# A Nanobody Against Holo-[Acyl-Carrier-Protein] Synthase

Our target is holo-[acyl-carrier-protein] synthase from Bacillota, the enzyme that attaches a phosphopantetheine arm to acyl carrier protein. The site we are looking at is a set of strands and a neighboring helix, where hydrophobic side chains lie among charged and polar ones.

Here is the target sequence: MIIGTGVDMIEIARIAAAAQNPRFRERVYTPRELAESGAAGHRLAGFFAAKEALLKAMGTGLSSFSWREMEIGHDALGAPRFAVNGKIQDFLAAKGVARIHLSISHSREYAIAQVVLEEGG

Our starting binder is a nanobody of 120 residues: QVQLVESGGGVVQPGRSLRLSCAASGFTDPVYSMGWYRQAPGKQRELVASIDIAGGATNYADSVKGRFTISRDNSKNTMYLQMNSLKPEDTAVYYCATTTLGRGTQEWYWGQGTQVTVSS

Predicted structure:
Amino acid sequence: MIIGTGVDMIEIARIAAAAQNPRFRERVYTPRELAESGAAGHRLAGFFAAKEALLKAMGTGLSSFSWREMEIGHDALGAPRFAVNGKIQDFLAAKGVARIHLSISHSREYAIAQVVLEEGG
Amino acid sequence: QVQLVESGGGVVQPGRSLRLSCAASGFTDPVYSMGWYRQAPGKQRELVASIDIAGGATNYADSVKGRFTISRDNSKNTMYLQMNSLKPEDTAVYYCATTTLGRGTQEWYWGQGTQVTVSS
């Protein structure tokens, strides 16, 4: 059963520009995300859109959560996936979430991400 | 097949102690986090204590800080919750939970729960 869904679309140039500020980078991205993305603005924008989409699926906005609790990594096939921890992990557990589904796509100018929260059967 | 089996629940008087155990087996992906959650009748399930396996950090609900201790046997897939100074408001079904993160998505697994009742 689906508990929630979220989608976010964002301009790559906005995130690339914001990521020039170290305070923004370190607040929003984990060291692993920064290392894996390199200087690629489209990857950083995709990760940002993914985190926004998760917050929308949860229905809470950022609230007392931290951006870095929503780390994006990649599975064995190279597809993006969440590795959540902290208060985000506890919130999702309390809501009965068993899996988080993530998809990220890019055009030349935009990144889009979609999140689906699945309840355990 | 993943199995999480809780034990150690029971009925006790206020001020007494219990120790919960969670035996875990059947994981094919690395364990990412383990924790205890509880649900009283008519309430939402809530965090009691969790441990981040990768970072080693622990987290406790404010209502149990100083009274409960989560621990893990590194040589076994067994997690414990030492519950001291129990209060009637600790009465709930206690669930052990594990998240995994490996080749696929992060997944949450749950035990069937063990009842803890604190009453005079």
């Amino acid at each position: 059963m689906i508990i929630g869904t979220g989608v976010d679309m964002i301009e790559i140039a906005r995130i690339a520009a914001a990521a020039q500020n170290p305070r923004f980078r370190e607040r929003v991205y984990t060291p692993r995300e920064l290392a894996e993305s390199g200087a690629a603005g489209h990857r950083l924008a995709g990760f940002f859109a993914a985190k926004e989409a998760l917050l929308k699926a949860m229905g809470t906005g950022l609230s007392s959560f931290s951006w870095r609790e929503m780390e994006i990594g990649h599975d064995a096939l190279g597809a993006p996936r969440f590795a959540v921890n902290g208060k985000i992990q506890d919130f999702l557990a309390a809501k009965g979430v068993a899996r988080i589904h993530l998809s990220i796509s890019h055009s030349r100018e935009y990144a889009i991400a979609q999140v689906v929260l699945e309840e355990g059967g | 097949q993943v199995q999480l089996v809780e034990s150690g629940g029971g009925v006790v008087q206020p001020g007494r102690s219990l120790r919960l155990s969670c035996a875990a087996s059947g994981f094919t992906d690395p364990v990412y986090s383990m924790g205890w959650y509880r649900q009283a009748p008519g309430k939402q399930r809530e965090l009691v204590a969790s441990i981040d396996i990768a970072g080693g950090a622990t987290n406790y609900a404010d209502s149990v800080k100083g009274r409960f201790t989560i621990s893990r046997d590194n040589s076994k897939n067994t997690m414990y919750l030492q519950m001291n100074s129990l209060k009637p408001e600790d009465t709930a079904v206690y669930y052990c939970a594990t998240t995994t993160l490996g080749r696929g998505t992060q997944e949450w697994y749950w035990g069937q729960g063990t009842q803890v009742t604190v009453s005079s």

Numbering runs sequentially along each chain, with no antibody scheme. Every structure and every effect on binding comes from computation, and none is measured.

At the start, the binder's CDR3 loop makes most of the contact, while CDR1, CDR2 and the framework meet the helix. Each variant is built on the best design so far and compared with it.

## CDR3 and the target's strands

We begin with L101E + W108L. In the binder's CDR3, Leu101 rests against target Arg81 and Ala83. Binder Trp108 nestles among target Val84, Gln89, Leu92, Ala93, Ala98 and Ile100, and its backbone hydrogen-bonds to that of Ala98. With these substitutions in place, the binder is predicted to bind far worse. No reliable bound structure emerges. Putting a charge on a nonpolar contact and shrinking the tryptophan could each be costly.

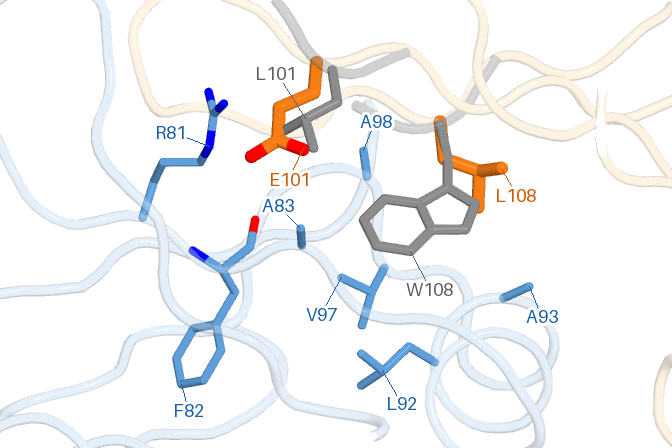
L101E + W108L is laid onto the earlier design's pose near target Arg81, Ala83, Leu92 and Ala98, with old side chains gray, new ones orange and target residues blue. Only one of the repeated predictions is pictured each time, with dashes for its possible hydrogen bonds; the text counts only contacts that most of the models share.

Now take G102A + W108F. Binder Gly102 hydrogen-bonds through its backbone to target Arg81, and Trp108 covers that largely hydrophobic patch between helix and strand. One would expect this variant to bind much more weakly than the best design so far. Its placement is uncertain, so we have no new contacts to read. Phenylalanine may cover too little surface, or alanine may restrict the loop; the pair cannot tell us which.

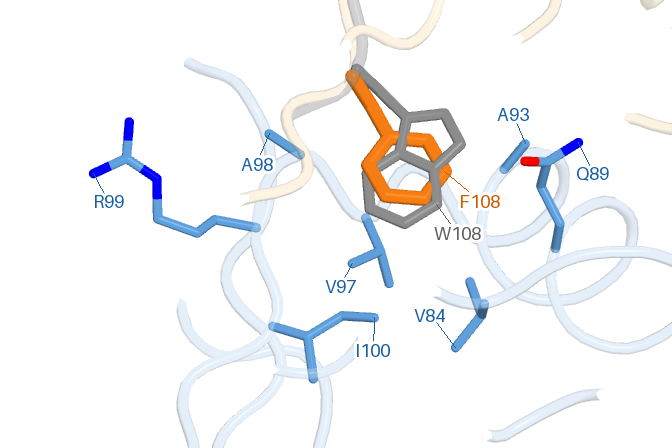
W108F is shown among target Val84, Gln89, Ala93 and Ile100.

In T99H + G102E, we replace binder Thr99, a CDR3 residue that only grazes target Gln89, along with the glycine bonded to target Arg81. Predicted affinity is far lower, and the complex has no dependable pose. Glutamate near an arginine looks attractive on paper, but the original contact comes from the backbone, and a new side chain need not point the same way. The bulkier histidine may also contribute.

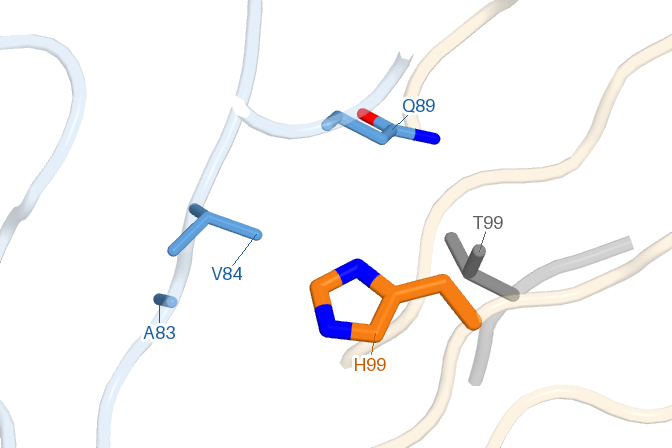
T99H appears beside target Ala83, Val84 and Gln89.

Q106F + W108F changes binder Gln106, which hydrogen-bonds to the backbone of target Val84, and the tryptophan on the hydrophobic patch. With both phenylalanines in CDR3, modelled binding is much worse, and we cannot say where the binder sits. A phenylalanine side chain cannot reproduce glutamine's hydrogen bond, which may compound the loss of the larger indole ring.

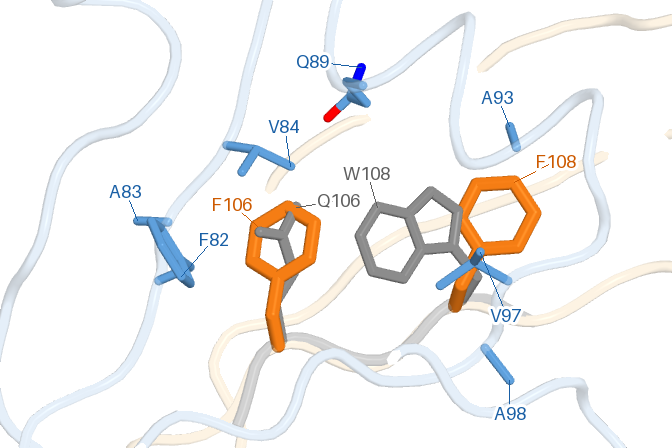
Q106F + W108F is laid onto the earlier design's pose near target Phe82, Val84, Gln89 and Ala98.

Consider G102L + E107R. Binder Gly102 has its backbone bond to target Arg81, while Glu107, further along CDR3, lies against target Arg99 and forms a salt bridge with it. We would expect this variant to bind more weakly. It yields no trustworthy geometry. It is tempting to blame the facing positive charges, but the glycine changes too, so that does not follow.

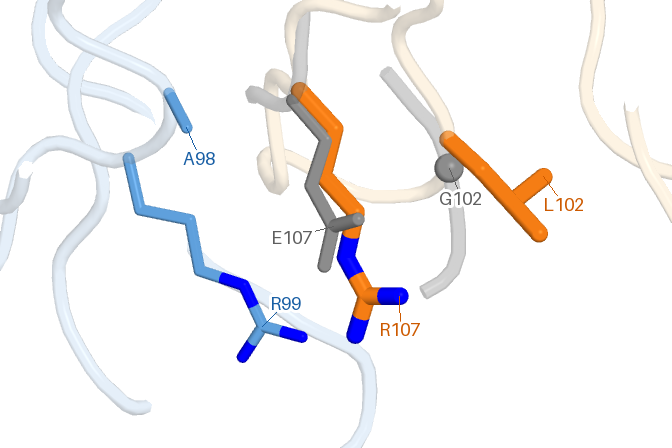
G102L + E107R is shown with target Ala98 and Arg99.

G102L alone replaces just the glycine that bonds to target Arg81. Against the best design so far, computed affinity is far lower, again without a settled pose. So this substitution is damaging by itself, and E107R shows no sign of having added to the damage. Glycine can adopt backbone angles that other residues find difficult, and the loop plausibly needs that freedom here.

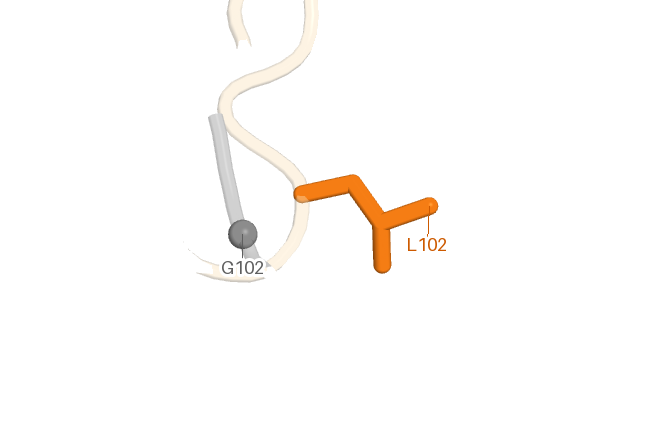
G102L is seen close up, with no target residue near enough to be drawn.

L101V shortens the binder leucine that leans on target Arg81 and Ala83. With valine there, the prediction is much poorer binding, and the binder cannot be placed with confidence. Being hydrophobic is apparently not enough. Valine has less reach and branches next to the backbone, so it may miss the surface or distort the loop.

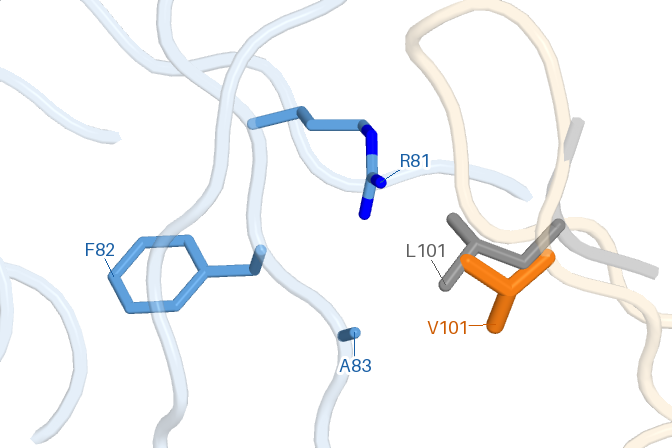
L101V appears next to target Arg81, Phe82 and Ala83.

G102L + G104R replaces both CDR3 glycines whose backbones hydrogen-bond to target Arg81. One would expect weaker binding than for the best design so far. Here we do have a pose. The binder's Leu102 only brushes target Arg81, while its Arg104 lies against target Ala79 and pairs backbone to backbone with the target's own Leu102. Binder Arg103 gains a salt bridge to target Asp75, but binder Trp108 loses touch with target Leu92. The setback is smaller than with G102L alone, suggesting that the new contacts partly compensate.

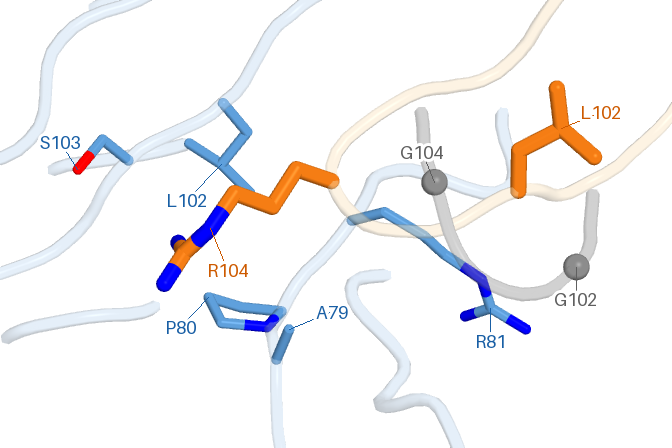
G102L + G104R is shown with the old binder laid onto the new pose, near target Ala79, Arg81 and Leu102.

S33D + W108L alters binder Ser33, a CDR1 residue hydrogen-bonded to target Gln89, and Trp108, which touches the same glutamine and its hydrophobic neighbors. Predicted affinity is much lower, with no well-defined complex. Leucine probably leaves part of the patch uncovered, and aspartate may be unwelcome near target Asp90, though we cannot separate the two effects.

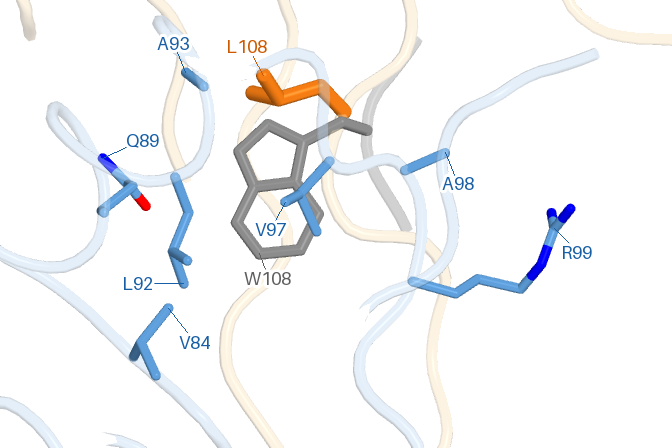
W108L is laid onto the earlier design's pose among target Val84, Gln89, Leu92 and Ala93.

L101F + E107K exchanges the binder leucine on target Arg81 and Ala83, and the glutamate paired with target Arg99. With these in place, the binder is modelled to bind far worse. Its contacts cannot be assigned. Given what valine does at binder position 101, a poor fit for the rigid ring is plausible, but the lysine may share responsibility.

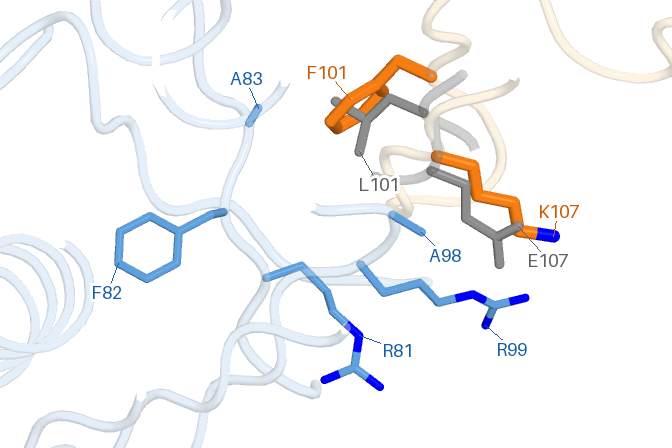
L101F + E107K is shown with target Arg81, Ala83 and Arg99.

E107T swaps that same binder glutamate, salt-bridged to target Arg99, for a short, neutral side chain. We would expect this variant to bind more tightly, and it becomes the best design so far. Thr107 still lies against the arginine and now hydrogen-bonds to it. Binder Thr105 also gains contact with that arginine, and binder Arg103 reaches target Ala79 and forms a salt bridge with Asp75. Meanwhile, the hydrogen bonds from binder Ser33 to target Gln89 and from binder Asn59 to target Asp90 disappear. Threonine suits an extended backbone and may let CDR3 settle better along the strands. We carry E107T forward.

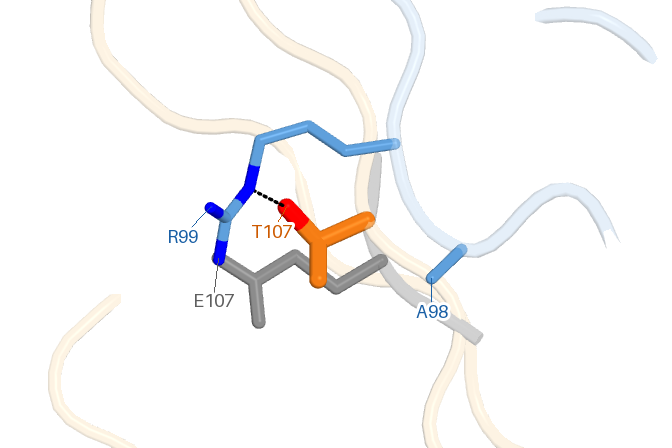
E107T appears beside target Ala98 and Arg99.

## CDR1 and the surface around target Gln89

S33R puts a long, positive side chain in place of binder Ser33, which now makes only glancing contact with target Gln89. Relative to the E107T design, computed affinity is lower. Arg33 does lie against that glutamine and hydrogen-bond to it. But binder Arg103 loses target Asp75 and Ala79, and binder Gln106 no longer presses against target Val84. The local gain seems to come at the cost of shifting CDR3.

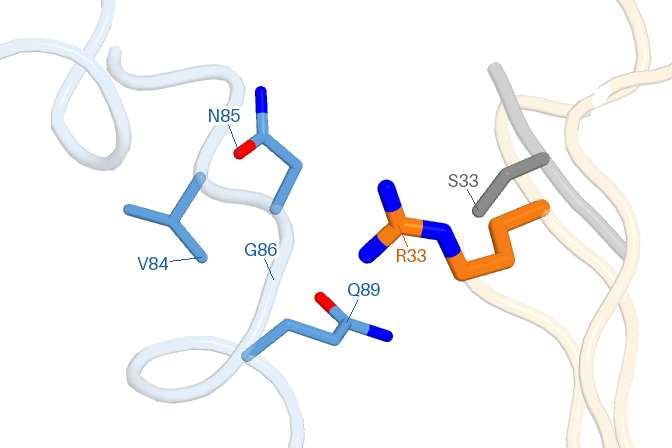
S33R is shown with target Val84, Asn85 and Gln89.

S33E gives the opposite charge to the same binder serine at the fringe of target Gln89. With glutamate in place, predicted binding is far worse, and no convincing pose remains. Repulsion from target Asp90 could contribute. Since both charges fare worse than serine, though, limited room is the simpler shared explanation.

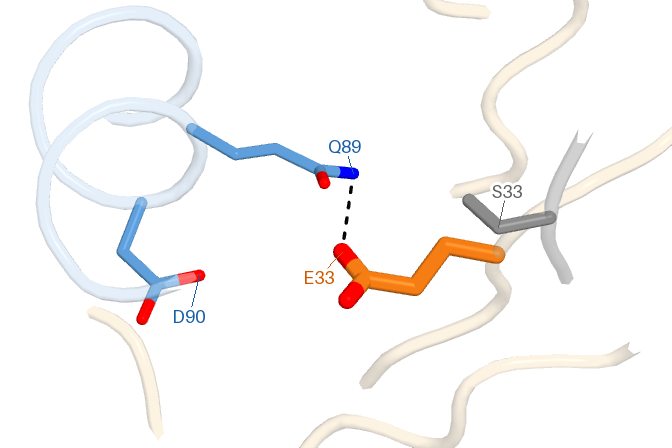
S33E appears near target Gln89 and Asp90.

S33L + T105D changes that lightly engaged serine together with binder Thr105, in CDR3, which rests on target Arg99 and His101. One would expect much weaker binding from this variant, whose bound arrangement is unresolved. Leucine may be another oversized replacement for serine. Aspartate might complement the arginine's charge yet fail to pack as threonine does. Neither effect is isolated.

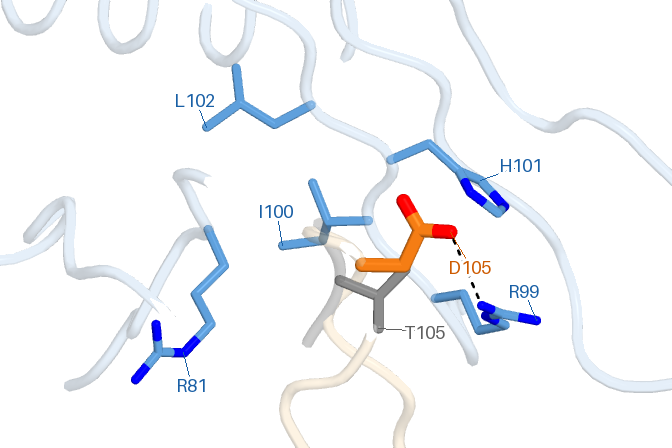
T105D is shown with target Arg81, Arg99 and His101.

Y32F removes the hydroxyl from binder Tyr32, a CDR1 residue lying against target Ala83. Predicted affinity is similar to that of the best design so far. Phenylalanine keeps the same contact, suggesting that the ring does the work in this setting. The substitution is not carried forward, so tyrosine stays.

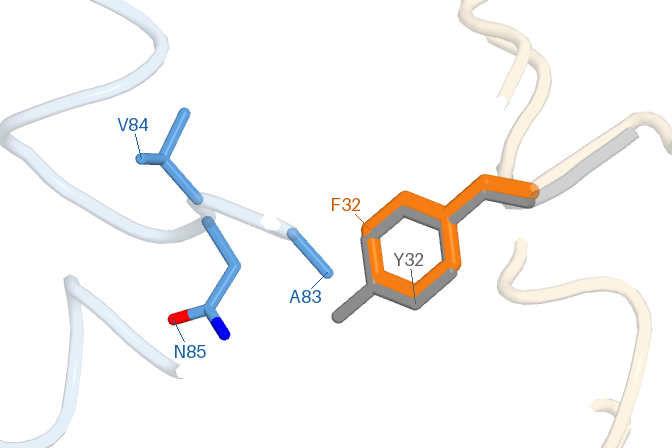
Y32F appears beside target Ala83, Val84 and Asn85.

## The CDR2 edge

D52I + A54E changes binder Asp52 and Ala54, both in CDR2 and neither in consistent contact with the target. With the pair in place, the binder is predicted to bind better, and both substitutions join the best design so far. Binder Glu54 forms a salt bridge with target Arg32, on a helix. Binder Ile52 just skims target Asn85, and binder Tyr32 gains a hydrogen bond to that asparagine. The new charge pair is a likely contributor, although this variant alone cannot divide the credit.

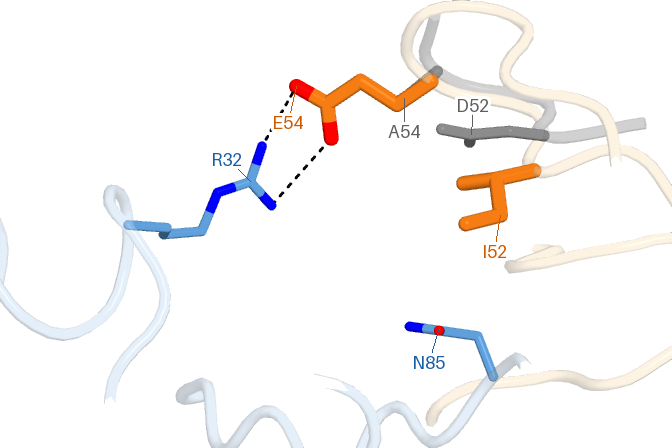
D52I + A54E is shown with target Arg32 and Asn85.

E54A returns the binder glutamate paired with target Arg32 to alanine, leaving Ile52 in place. We would expect this variant to bind more weakly than the best design so far. Alanine makes no lasting contact with the target, which supports a contribution from the glutamate's reach and charge. Glu54 stays, and whether Ile52 helps by itself remains open.

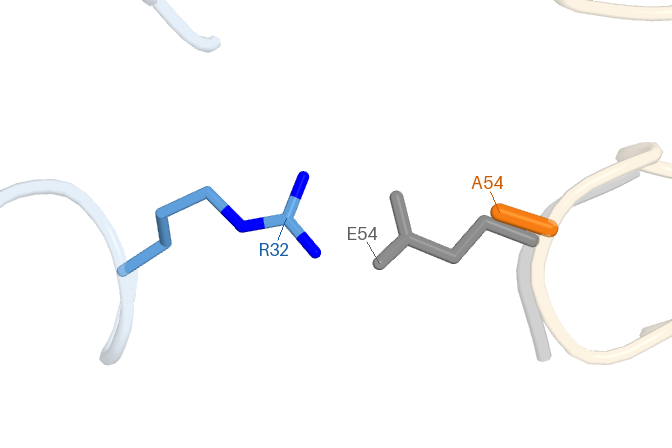
E54A appears with target Arg32.

## The interface as a whole

The best design overall carries D52I + A54E + E107T. It is predicted to bind far better than the start, with moderate confidence in the modelled interface.

Here is its sequence: QVQLVESGGGVVQPGRSLRLSCAASGFTDPVYSMGWYRQAPGKQRELVASIIIEGGATNYADSVKGRFTISRDNSKNTMYLQMNSLKPEDTAVYYCATTTLGRGTQTWYWGQGTQVTVSS

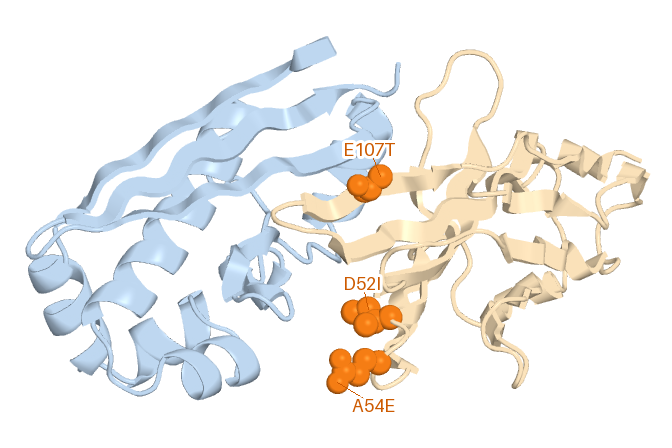
The whole final complex is shown with the target pale blue, the binder pale orange and the side chains that differ from the start as orange spheres.

So what does this target want? The predictions favor a CDR3 that lies along its strands, with the backbones of binder Gly104, Gln106 and Trp108 bonded to those of target Leu102, Ile100 and Ala98, respectively. They favor leucine at binder position 101, against target Arg81 and Ala83, followed by a flexible glycine. Binder Trp108 covers the hydrophobic patch, with Thr105 and Gln106 packing nearby. These look worth keeping, although each is only ever replaced alongside another substitution.

Around that core, the predictions favor a short, polar threonine at binder position 107, facing target Arg99, and a small serine at binder position 33. An aromatic ring suits binder position 32. Complementary charges sit at the edges, where binder Glu54 meets target Arg32 and binder Arg103 meets target Asp75. The binder's framework residues Tyr37, Leu47 and Trp110 support the contact with the helix.

The predictions discourage bulky or charged residues at binder position 33, shortening Leu101, adding a side chain to Gly102 and, less certainly, shrinking Trp108. Above all, they favor new contacts that leave CDR3 well seated on the strands.